# Substitutions in a minibinder against GemA

The target is the regulatory protein GemA from Zhongshania, possibly just one domain of it: MANKPTRDRRGTELAKIHMGANRLGLDTKDKDPDSPYRSMLWAVGRVRSARDLDASGRAAVLDHMKRLGFESTRYRPKPSKATAAQIGKVRAQLYDAGRDEAYGDALAKRICKVEKLVWCKPDQLNRIVAALWYFQERKKGKES

The starting design is an 82-residue minibinder: GNMDPDKFFKEVKERSGDKKFMNELSNVYKKFGGKKFSEDLLIDFIDVFDKHGFEWDFDDDIDESYKNLVKFVKMVLKTYFN

The predicted pose of the binder on its target:
């Protein structure tokens, strides 16, 4: 073995978190602490910057992103507008959060600059799903 | 900058005689069909580098971290894996 003790793979894990965020459409450059990316970091690792994650936090974020990325890849439709299934998933999440379609349209406009949720492309819907999930996790933690 | 591609490229050059290290990089290159850069190739390459003791500081809040990592891997591909 080239390295004698087990080493913290911090730099490599942070690079993978960056690439996973890119794949999920989570804009790492958005400095808003409530942005989808930073909301994910808070929900999973209780930080607003990936640099502040400890080893278990980085592993948790990577595992979470693999599951979310795997699901998003499976649901990617052929080159056209998003499938009814992906849009239906977002609508179900809105309903579970007590929100209406107008809220979904506002997310589409805020996050993706698209006027209507139903006009979003598959990767734009992935970004909205991630944002909605993380906003809901923040509210649960804050109110609990 | 917290990621210096020239520093890490120099470390690759110093290890270019290490057959285990170079074979592991070659195996990643072949896995992707001898293709040029892709992010999936990058993921596997940095695992090899990390296994062999390469340590880098990476900060998602600094755009240069990712760009420099990409630049480093592209330098390796160009020099050793045409």
């Amino acid at each position: 073995m080239a390295n004698k003790p087990t080493r913290d793979r911090r730099g490599t894990e942070l690079a993978k978190i960056h690439m996973g965020a890119n794949r999920l459409g989570l804009d790492t450059k958005d400095k808003d602490p409530d942005s989808p990316y930073r909301s994910m970091l808070w929900a999973v690792g209780r930080v607003r910057s990936a640099r502040d994650l400890d080893a278990s936090g980085r592993a948790a974020v990577l595992d979470h992103m693999k599951r979310l990325g795997f699901e998003s890849t499976r649901y990617r439709p052929k080159p056209s507008k998003a499938t009814a299934a992906q849009i239906g998933k977002v609508r179900a999440q809105l309903y579970d959060a007590g929100r209406d379609e107008a809220y979904g349209d506002a997310l589409a406009k805020r996050i993706c600059k698209v006027e209507k949720l139903v006009w979003c492309k598959p990767d734009q819907l992935n970004r909205i799903v991630a944002a909605l999930w993380y906003f809901q996790e923040r509210k649960k933690g804050k109110e609990s | 900058g917290n990621m210096d591609p020239d520093k890490f490229f120099k470390e690759v050059k110093e290890r270019s005689g290490d057959k285990k290290f170079m074979n592991e990089l070659s195996n990643v290159y072949k896995k992707f069909g001898g293709k040029k850069f892709s992010e999936d190739l990058l993921i596997d390459f940095i695992d090899v580098f990390d296994k062999h003791g390469f340590e880098w500081d990476f900060d998602d809040d600094i755009d240069e971290s990712y760009k420099n990592l990409v630049k480093f891997v592209k330098m390796v591909l160009k020099t050793y894996f045409n």

The site is a helical stretch of GemA and its neighbouring loops. Target Gly11, Thr12, Leu14, Ala15, His18 and Met19 offer a packing surface, bordered by positive charge from target Arg7, Arg9, Arg10, Lys16 and Arg23. The binder meets it with helix 3, helix 4 and the loop between them.

All structures and binding changes here are computed, not observed. Each mutant is built on the running best, initially the starting design. Target residues are labelled as such, and all others belong to the binder.

## Aspartate 50 to glutamine, glycine 53 to aspartate

This mutant shows reduced predicted binding. Asp50, in helix 3, packs and forms a salt bridge with target Arg9 and hydrogen bonds to target Thr12. Neutral Gln50 keeps only the hydrogen bond, and the pose shifts. Loop position 53 grazes target Arg7 either way. The lost charge pair is a plausible cause, though replacing a flexible glycine could also matter.

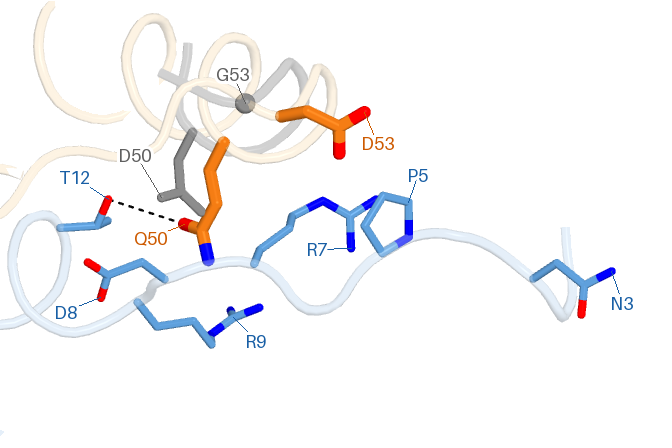
Aspartate 50 to glutamine and glycine 53 to aspartate near target Arg7, Arg9 and Thr12, with old side chains gray, new ones orange and target residues blue. Each close-up shows one of several predicted models, with close polar atoms joined by dashes; some don't hold up in repeat predictions, and the text doesn't count them.

## Isoleucine 43 to glutamine, isoleucine 46 to serine

Binding is modelled for this pair, and the result is a large loss relative to the running best. In helix 3, Ile43 rests on target Met19 and Ile46 on target Thr12. The mutant cannot be placed reliably, so its contacts are unknown. Making both positions polar at once may remove too much hydrophobic surface.

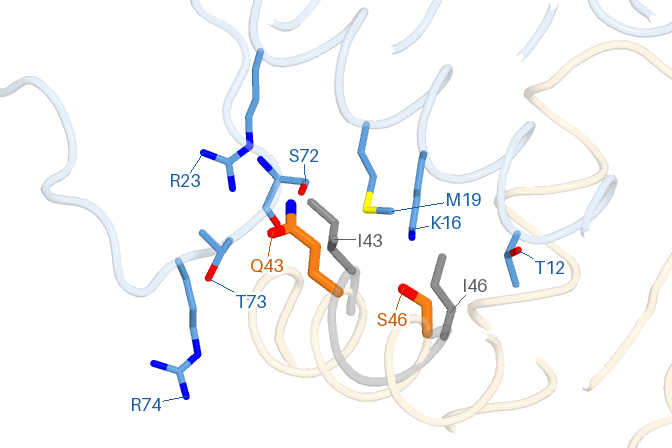
Isoleucine 43 to glutamine and isoleucine 46 to serine, with target Thr12, Lys16 and Met19.

## Lysine 51 to arginine, phenylalanine 54 to tyrosine

The prediction flags this mutant as probably looser than the running best. Position 51 has no lasting target contact in either form, and position 54 only brushes target Arg7. Elsewhere, salt bridges from Asp47 to target Arg9 and Asp57 to target Arg10 disappear, so the effect may be indirect.

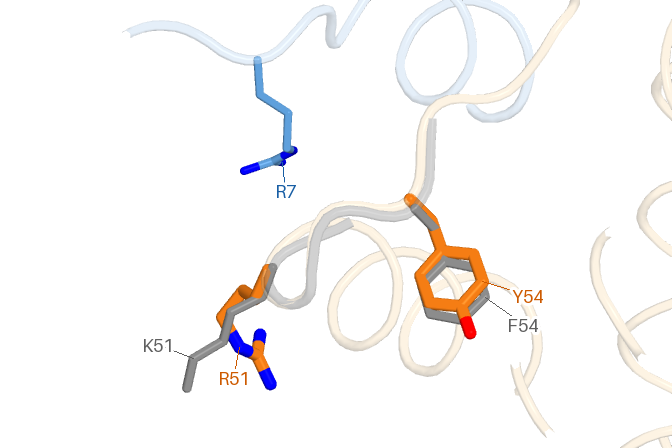
Lysine 51 to arginine and phenylalanine 54 to tyrosine near target Arg7, with the old binder laid onto the new pose.

## Aspartate 40 to glutamate, aspartate 50 to tyrosine

With these substitutions present, predicted binding appears diminished. Glu40 preserves the salt bridge to target Arg23. Tyr50 lies against target Arg7 and Arg9 and makes a backbone hydrogen bond with the former, but gives up the salt bridge to target Arg9 and the hydrogen bond to target Thr12. Again, the likely lesson is that position 50 needs its charge.

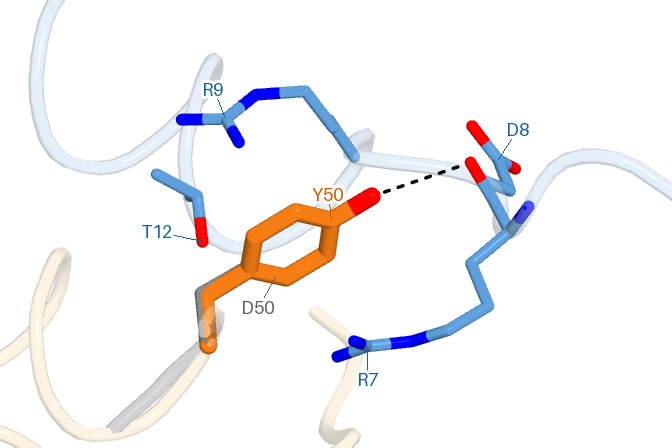
Aspartate 50 to tyrosine near target Arg7, Arg9 and Thr12, with the old binder overlaid on the new pose.

## Glutamate 39 to valine, isoleucine 43 to valine

The double valine mutant shows weaker computed binding. Both positions still touch target Met19, and Asp60 even gains a salt bridge to target Arg51, so the contacts do not explain the loss. Valine's modest helix propensity is one possibility.

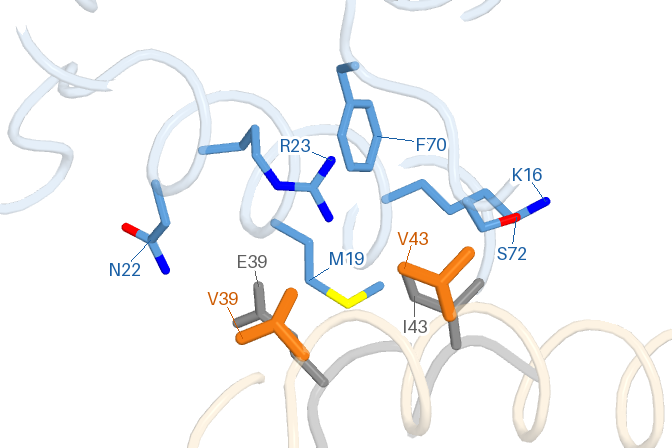
Glutamate 39 to valine and isoleucine 43 to valine, with target Met19, Asn22 and Arg23.

## Isoleucine 46 to threonine, tryptophan 56 to serine

When binding is computed for this mutant, the result is a loss against the running best. Thr46 stays on target Thr12 and adds hydrogen bonding to it. Trp56 covers target Gly11, whereas Ser56 hardly reaches it, and the salt bridges from Asp50 to target Arg9 and Asp57 to target Arg10 go. Glycine leaves a flat patch on a helix, which a broad ring probably covers better.

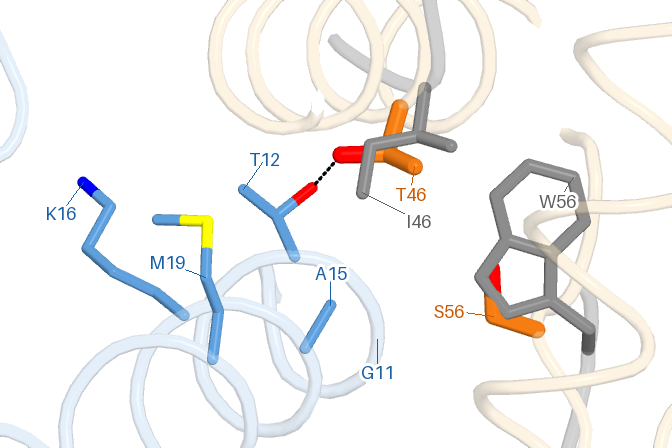
Isoleucine 46 to threonine and tryptophan 56 to serine, with target Gly11, Thr12 and Ala15.

## Isoleucine 46 to leucine, glutamate 55 to aspartate

This pair is flagged as probably indistinguishable from the running best in predicted binding. Leu46 sits on target Thr12 as isoleucine does, suggesting that a similar aliphatic side chain serves. The shorter Asp55 loses touch with target Arg7, and Asp47 loses its bridge to target Arg9, at no evident net cost. Neither substitution is kept.

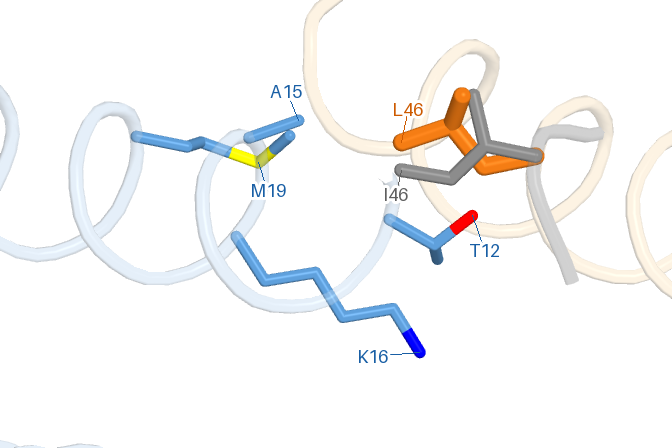
Isoleucine 46 to leucine, with target Thr12, Ala15, Lys16 and Met19.

## Glutamate 39 to methionine, phenylalanine 54 to methionine

In the presence of both methionines, modelled binding appears diminished. Position 39 still leans on target Met19, and position 54 still skims target Arg7. These contacts leave the loss unexplained, though removing an acid near a basic surface could contribute.

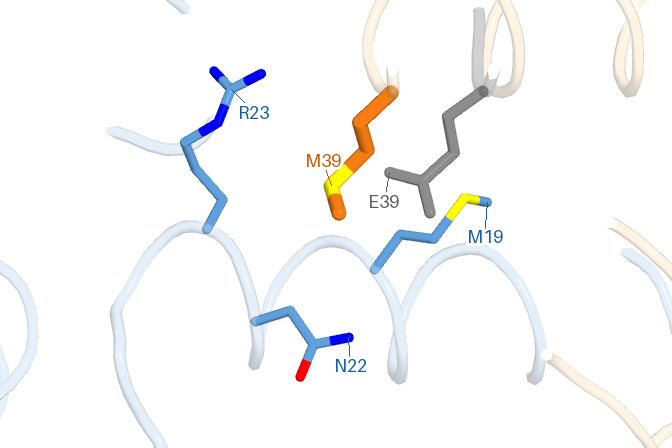
Glutamate 39 to methionine, with target Met19, Asn22 and Arg23.

## Tyrosine 66 to phenylalanine, leucine 69 to alanine

This helix 4 mutant shows greatly reduced predicted binding. Tyr66 lies against target His18 and Met19, while Phe66, in a shifted pose, meets target Ala15 and His18. Ala69 loses leucine's faint contact with target Ala15. Leu69 may also support the binder's own fold, but the two effects cannot be separated here.

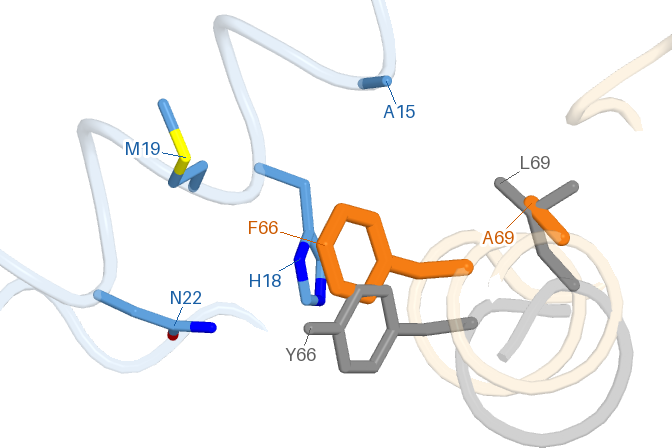
Tyrosine 66 to phenylalanine and leucine 69 to alanine, with target Ala15, His18 and Met19.

## Phenylalanine 54 to aspartate, phenylalanine 58 to leucine

Modelling this mutant's binding gives a large loss relative to the running best. Phe58 spans target Gly11, Leu14 and Ala15, while Phe54 is marginal to the interface. No dependable pose emerges without them. Leucine may cover that shallow patch poorly, or Asp54 may unsettle the loop.

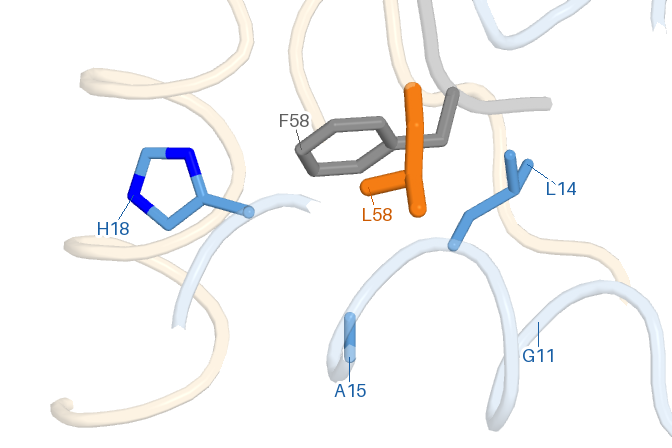
Phenylalanine 58 to leucine, with target Gly11, Leu14, Ala15 and His18.

## Glutamate 39 to alanine, tyrosine 66 to phenylalanine

The prediction marks this pair as probably looser than the running best. Ala39 scarcely reaches target Met19. Phe66 keeps target His18 and Met19 and adds target Ala15, but the pose shifts. The loss is smaller than when Phe66 comes with Ala69, hinting that Leu69 matters.

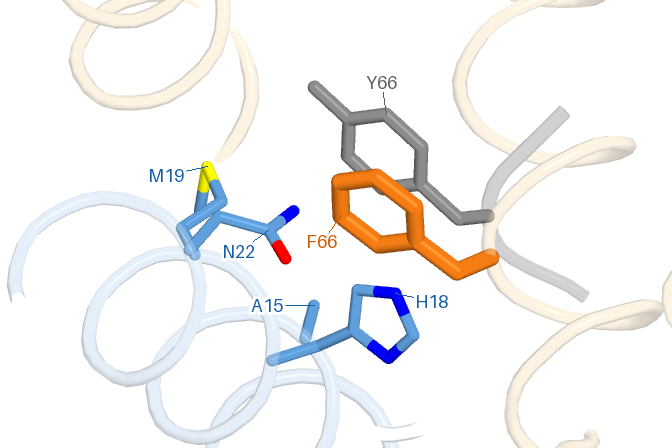
Tyrosine 66 to phenylalanine, with target Ala15, His18, Met19 and Asn22.

## Aspartate 47 to tyrosine, aspartate 61 to glutamine

With these substitutions, computed binding appears sharply diminished. Asp47 pairs with target Arg9 and Lys16, whereas Tyr47 offers only a backbone hydrogen bond with target Thr12. Gln61 makes fuller contact with target Lys31, but the pose shifts and Asp40, Asp50 and Asp57 lose their salt bridges. A bulky neutral ring probably disrupts this charged network.

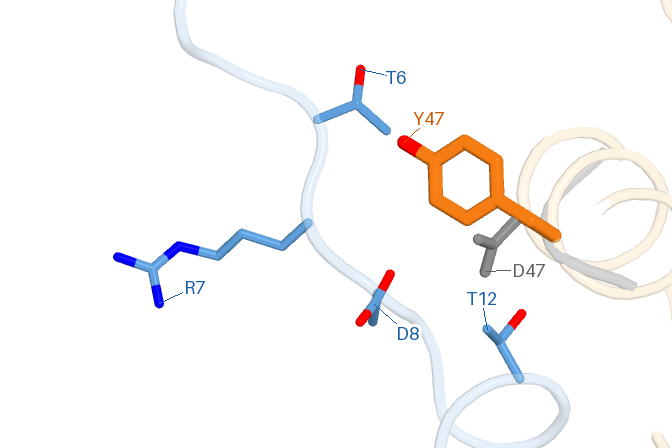
Aspartate 47 to tyrosine near target Arg7 and Thr12, with the old binder laid onto the new pose.

## Glutamate 55 to aspartate, tyrosine 66 to isoleucine

This mutant shows reduced binding in the prediction. Asp55 lets go of target Arg7, and Ile66 retains target His18 but not target Met19, which Glu39 also leaves as the pose shifts. Since Asp55 is tolerated alongside Leu46, the missing ring is the likelier cause.

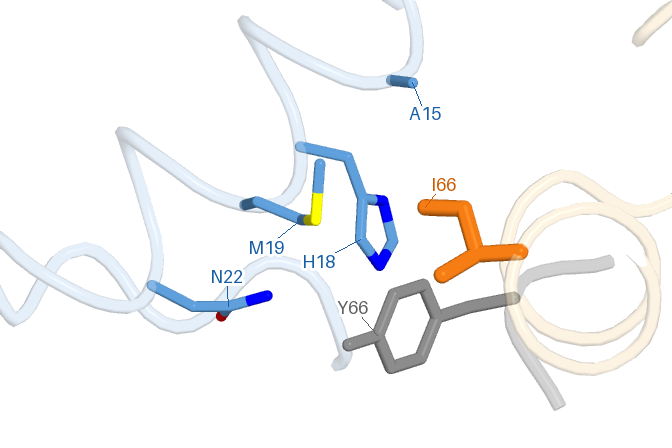
Tyrosine 66 to isoleucine, with target His18 and Met19.

## Aspartate 47 to leucine, leucine 69 to asparagine

Binding is computed for this pair, and the result falls far below the running best. There is no trustworthy pose to inspect. Leucine cannot reproduce Asp47's salt bridges to target Arg9 and Lys16, and Asn69 puts a polar group at a hydrophobic position near target Ala15. Either could be responsible.

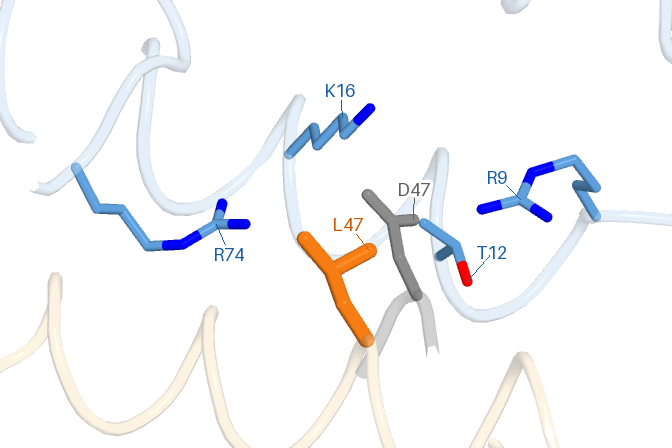
Aspartate 47 to leucine, with target Arg9, Thr12 and Lys16.

## Leucine 42 to phenylalanine, isoleucine 43 to phenylalanine

The prediction flags this mutant as probably level with the running best. Both rings keep contact with target Met19; Phe42 adds target Ala15, and Phe43 adds target Lys16 and Phe70. Glu39 gains a salt bridge to target Arg23, while Asp57 loses its own to target Arg10. Extra bulk seems to fit without net benefit, and the pair is not kept.

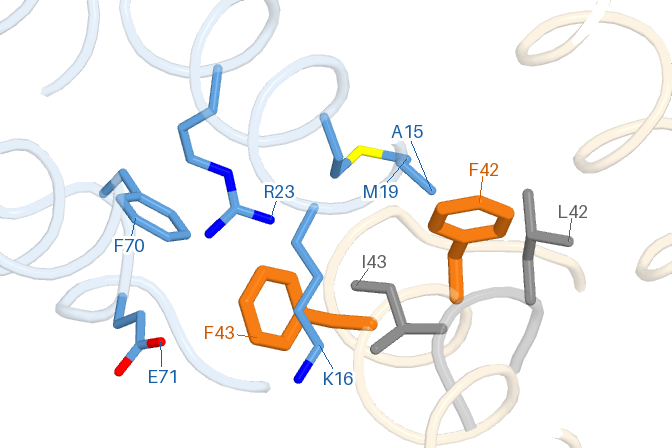
Leucine 42 to phenylalanine and isoleucine 43 to phenylalanine, with target Ala15, Lys16, Met19 and Phe70.

## Glutamate 39 to tyrosine, aspartate 60 to threonine

In the presence of this pair, predicted binding appears weakened. Tyr39 has only a glancing contact with target Met19. Thr60 makes a backbone hydrogen bond with target Arg51 where Asp60 has no regular partner, but Asp47 loses its bridge to target Arg9. Removing two acids may lessen attraction to this basic site.

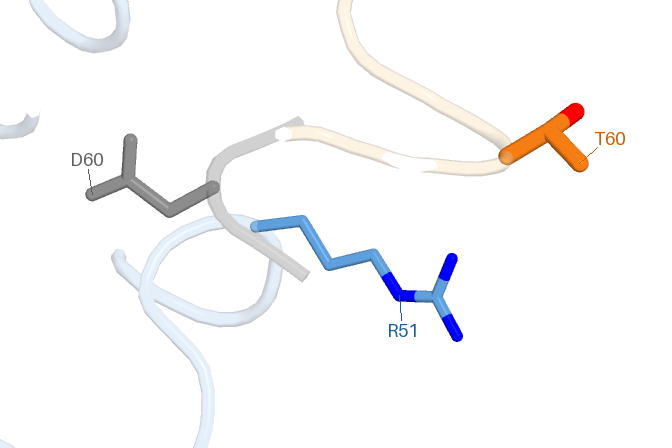
Aspartate 60 to threonine near target Arg51, with the old binder overlaid on the new pose.

## Glutamate 39 to leucine, aspartate 61 to leucine

The double leucine mutant shows much weaker modelled binding. Glu39 normally touches target Met19 and Asp61 just reaches target Lys31, but the mutant has no reliable placement for comparison. Lost negative charge is again a reasonable guess.

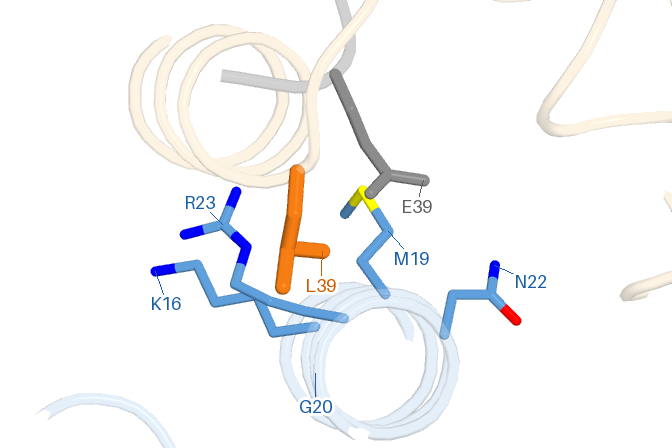
Glutamate 39 to leucine near target Met19, Asn22 and Arg23, with the mutant laid onto the earlier design's pose.

## Phenylalanine 32 to histidine, glutamate 55 to aspartate

Binding is modelled for this mutant, and the result is a gain over the running best. Position 32, in helix 2, has no persistent target contact before or after, and Asp55 merely grazes target Arg7 where Glu55 packs against it. The contacts do not explain the gain. Asp55's other pairings bring no improvement, which hints at His32 or the combination. Both substitutions are carried forward as the new running best.

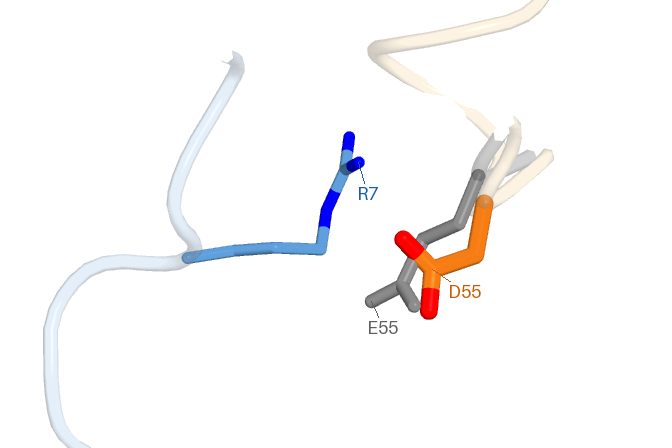
Glutamate 55 to aspartate, with target Arg7.

## Isoleucine 43 to glutamate, lysine 67 to aspartate

The prediction flags this pair as probably tighter than the running best. In that design, Ile43 lies against target Lys16 and Met19. Glu43 still packs against target Met19 and adds a salt bridge to target Arg23, plausibly because it has both a short hydrocarbon stem and a charged tip. Leu42 and Ile46 gain contact with target Met19 as Glu39 leaves it, and Asp57 parts from target Arg10. Position 67 has no steady partner, but its charge reversal may help at a distance, so neither substitution gets sole credit. Both are kept.

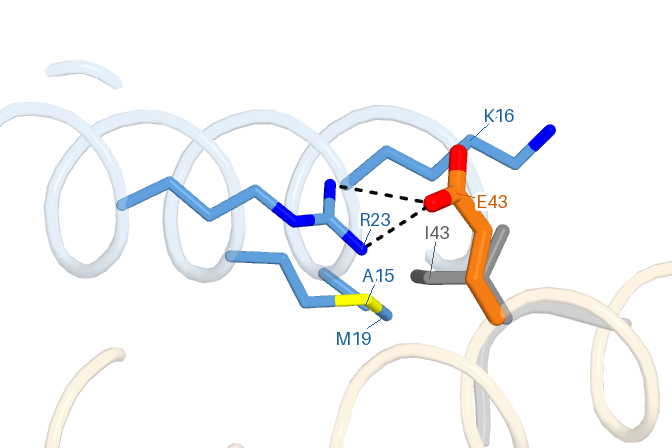
Isoleucine 43 to glutamate, with target Lys16, Met19 and Arg23.

## The final design and what GemA wants from a binder

The overall best design is: GNMDPDKFFKEVKERSGDKKFMNELSNVYKKHGGKKFSEDLLEDFIDVFDKHGFDWDFDDDIDESYDNLVKFVKMVLKTYFN

It carries phenylalanine 32 to histidine, isoleucine 43 to glutamate, glutamate 55 to aspartate and lysine 67 to aspartate. It is predicted to bind far better than the start, with a confidently modelled interface.

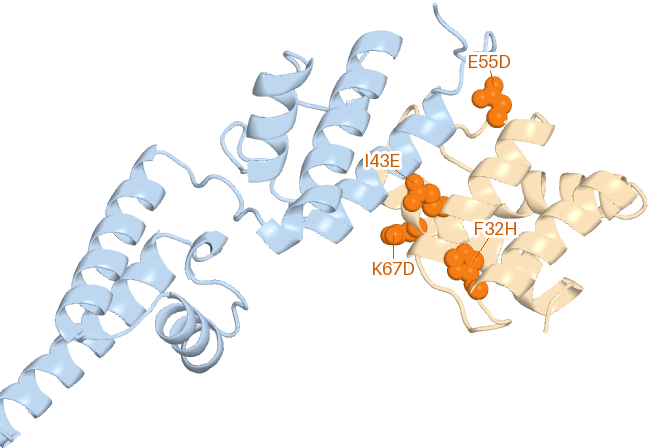
The final complex, with the target pale blue, the binder pale orange and side chains that differ from the start as orange spheres.

The predictions favor an acidic helix 3 facing GemA's basic residues. In the final model, Asp40 and Glu43 pair with target Arg23, Asp47 with target Lys16, and Asp50 with target Arg7 and Arg9, while Glu39 hydrogen bonds to target Asn22. Beyond that helix, Asp59 pairs with target Arg10 and Asp63 with target Lys31.

Between these charges, the predictions favor hydrophobic and aromatic cover: Leu42 and Ile46 on target Met19, Trp56 on target Gly11 and Thr12, Phe58 on target Leu14 and Ala15, and Tyr66 across target Ala15, His18 and Met19. Ile62 extends the packing to target Ala50 and Arg51.

Because every substitution comes in a pair, rules for single positions remain inferences. Still, the predictions argue against neutralizing positions 39, 47, 50 or 61, shrinking the rings at 56 and 58, replacing Tyr66, or making positions 46 and 69 small or polar. They favor keeping the hydrophobic centre and adding negative charge around its edge.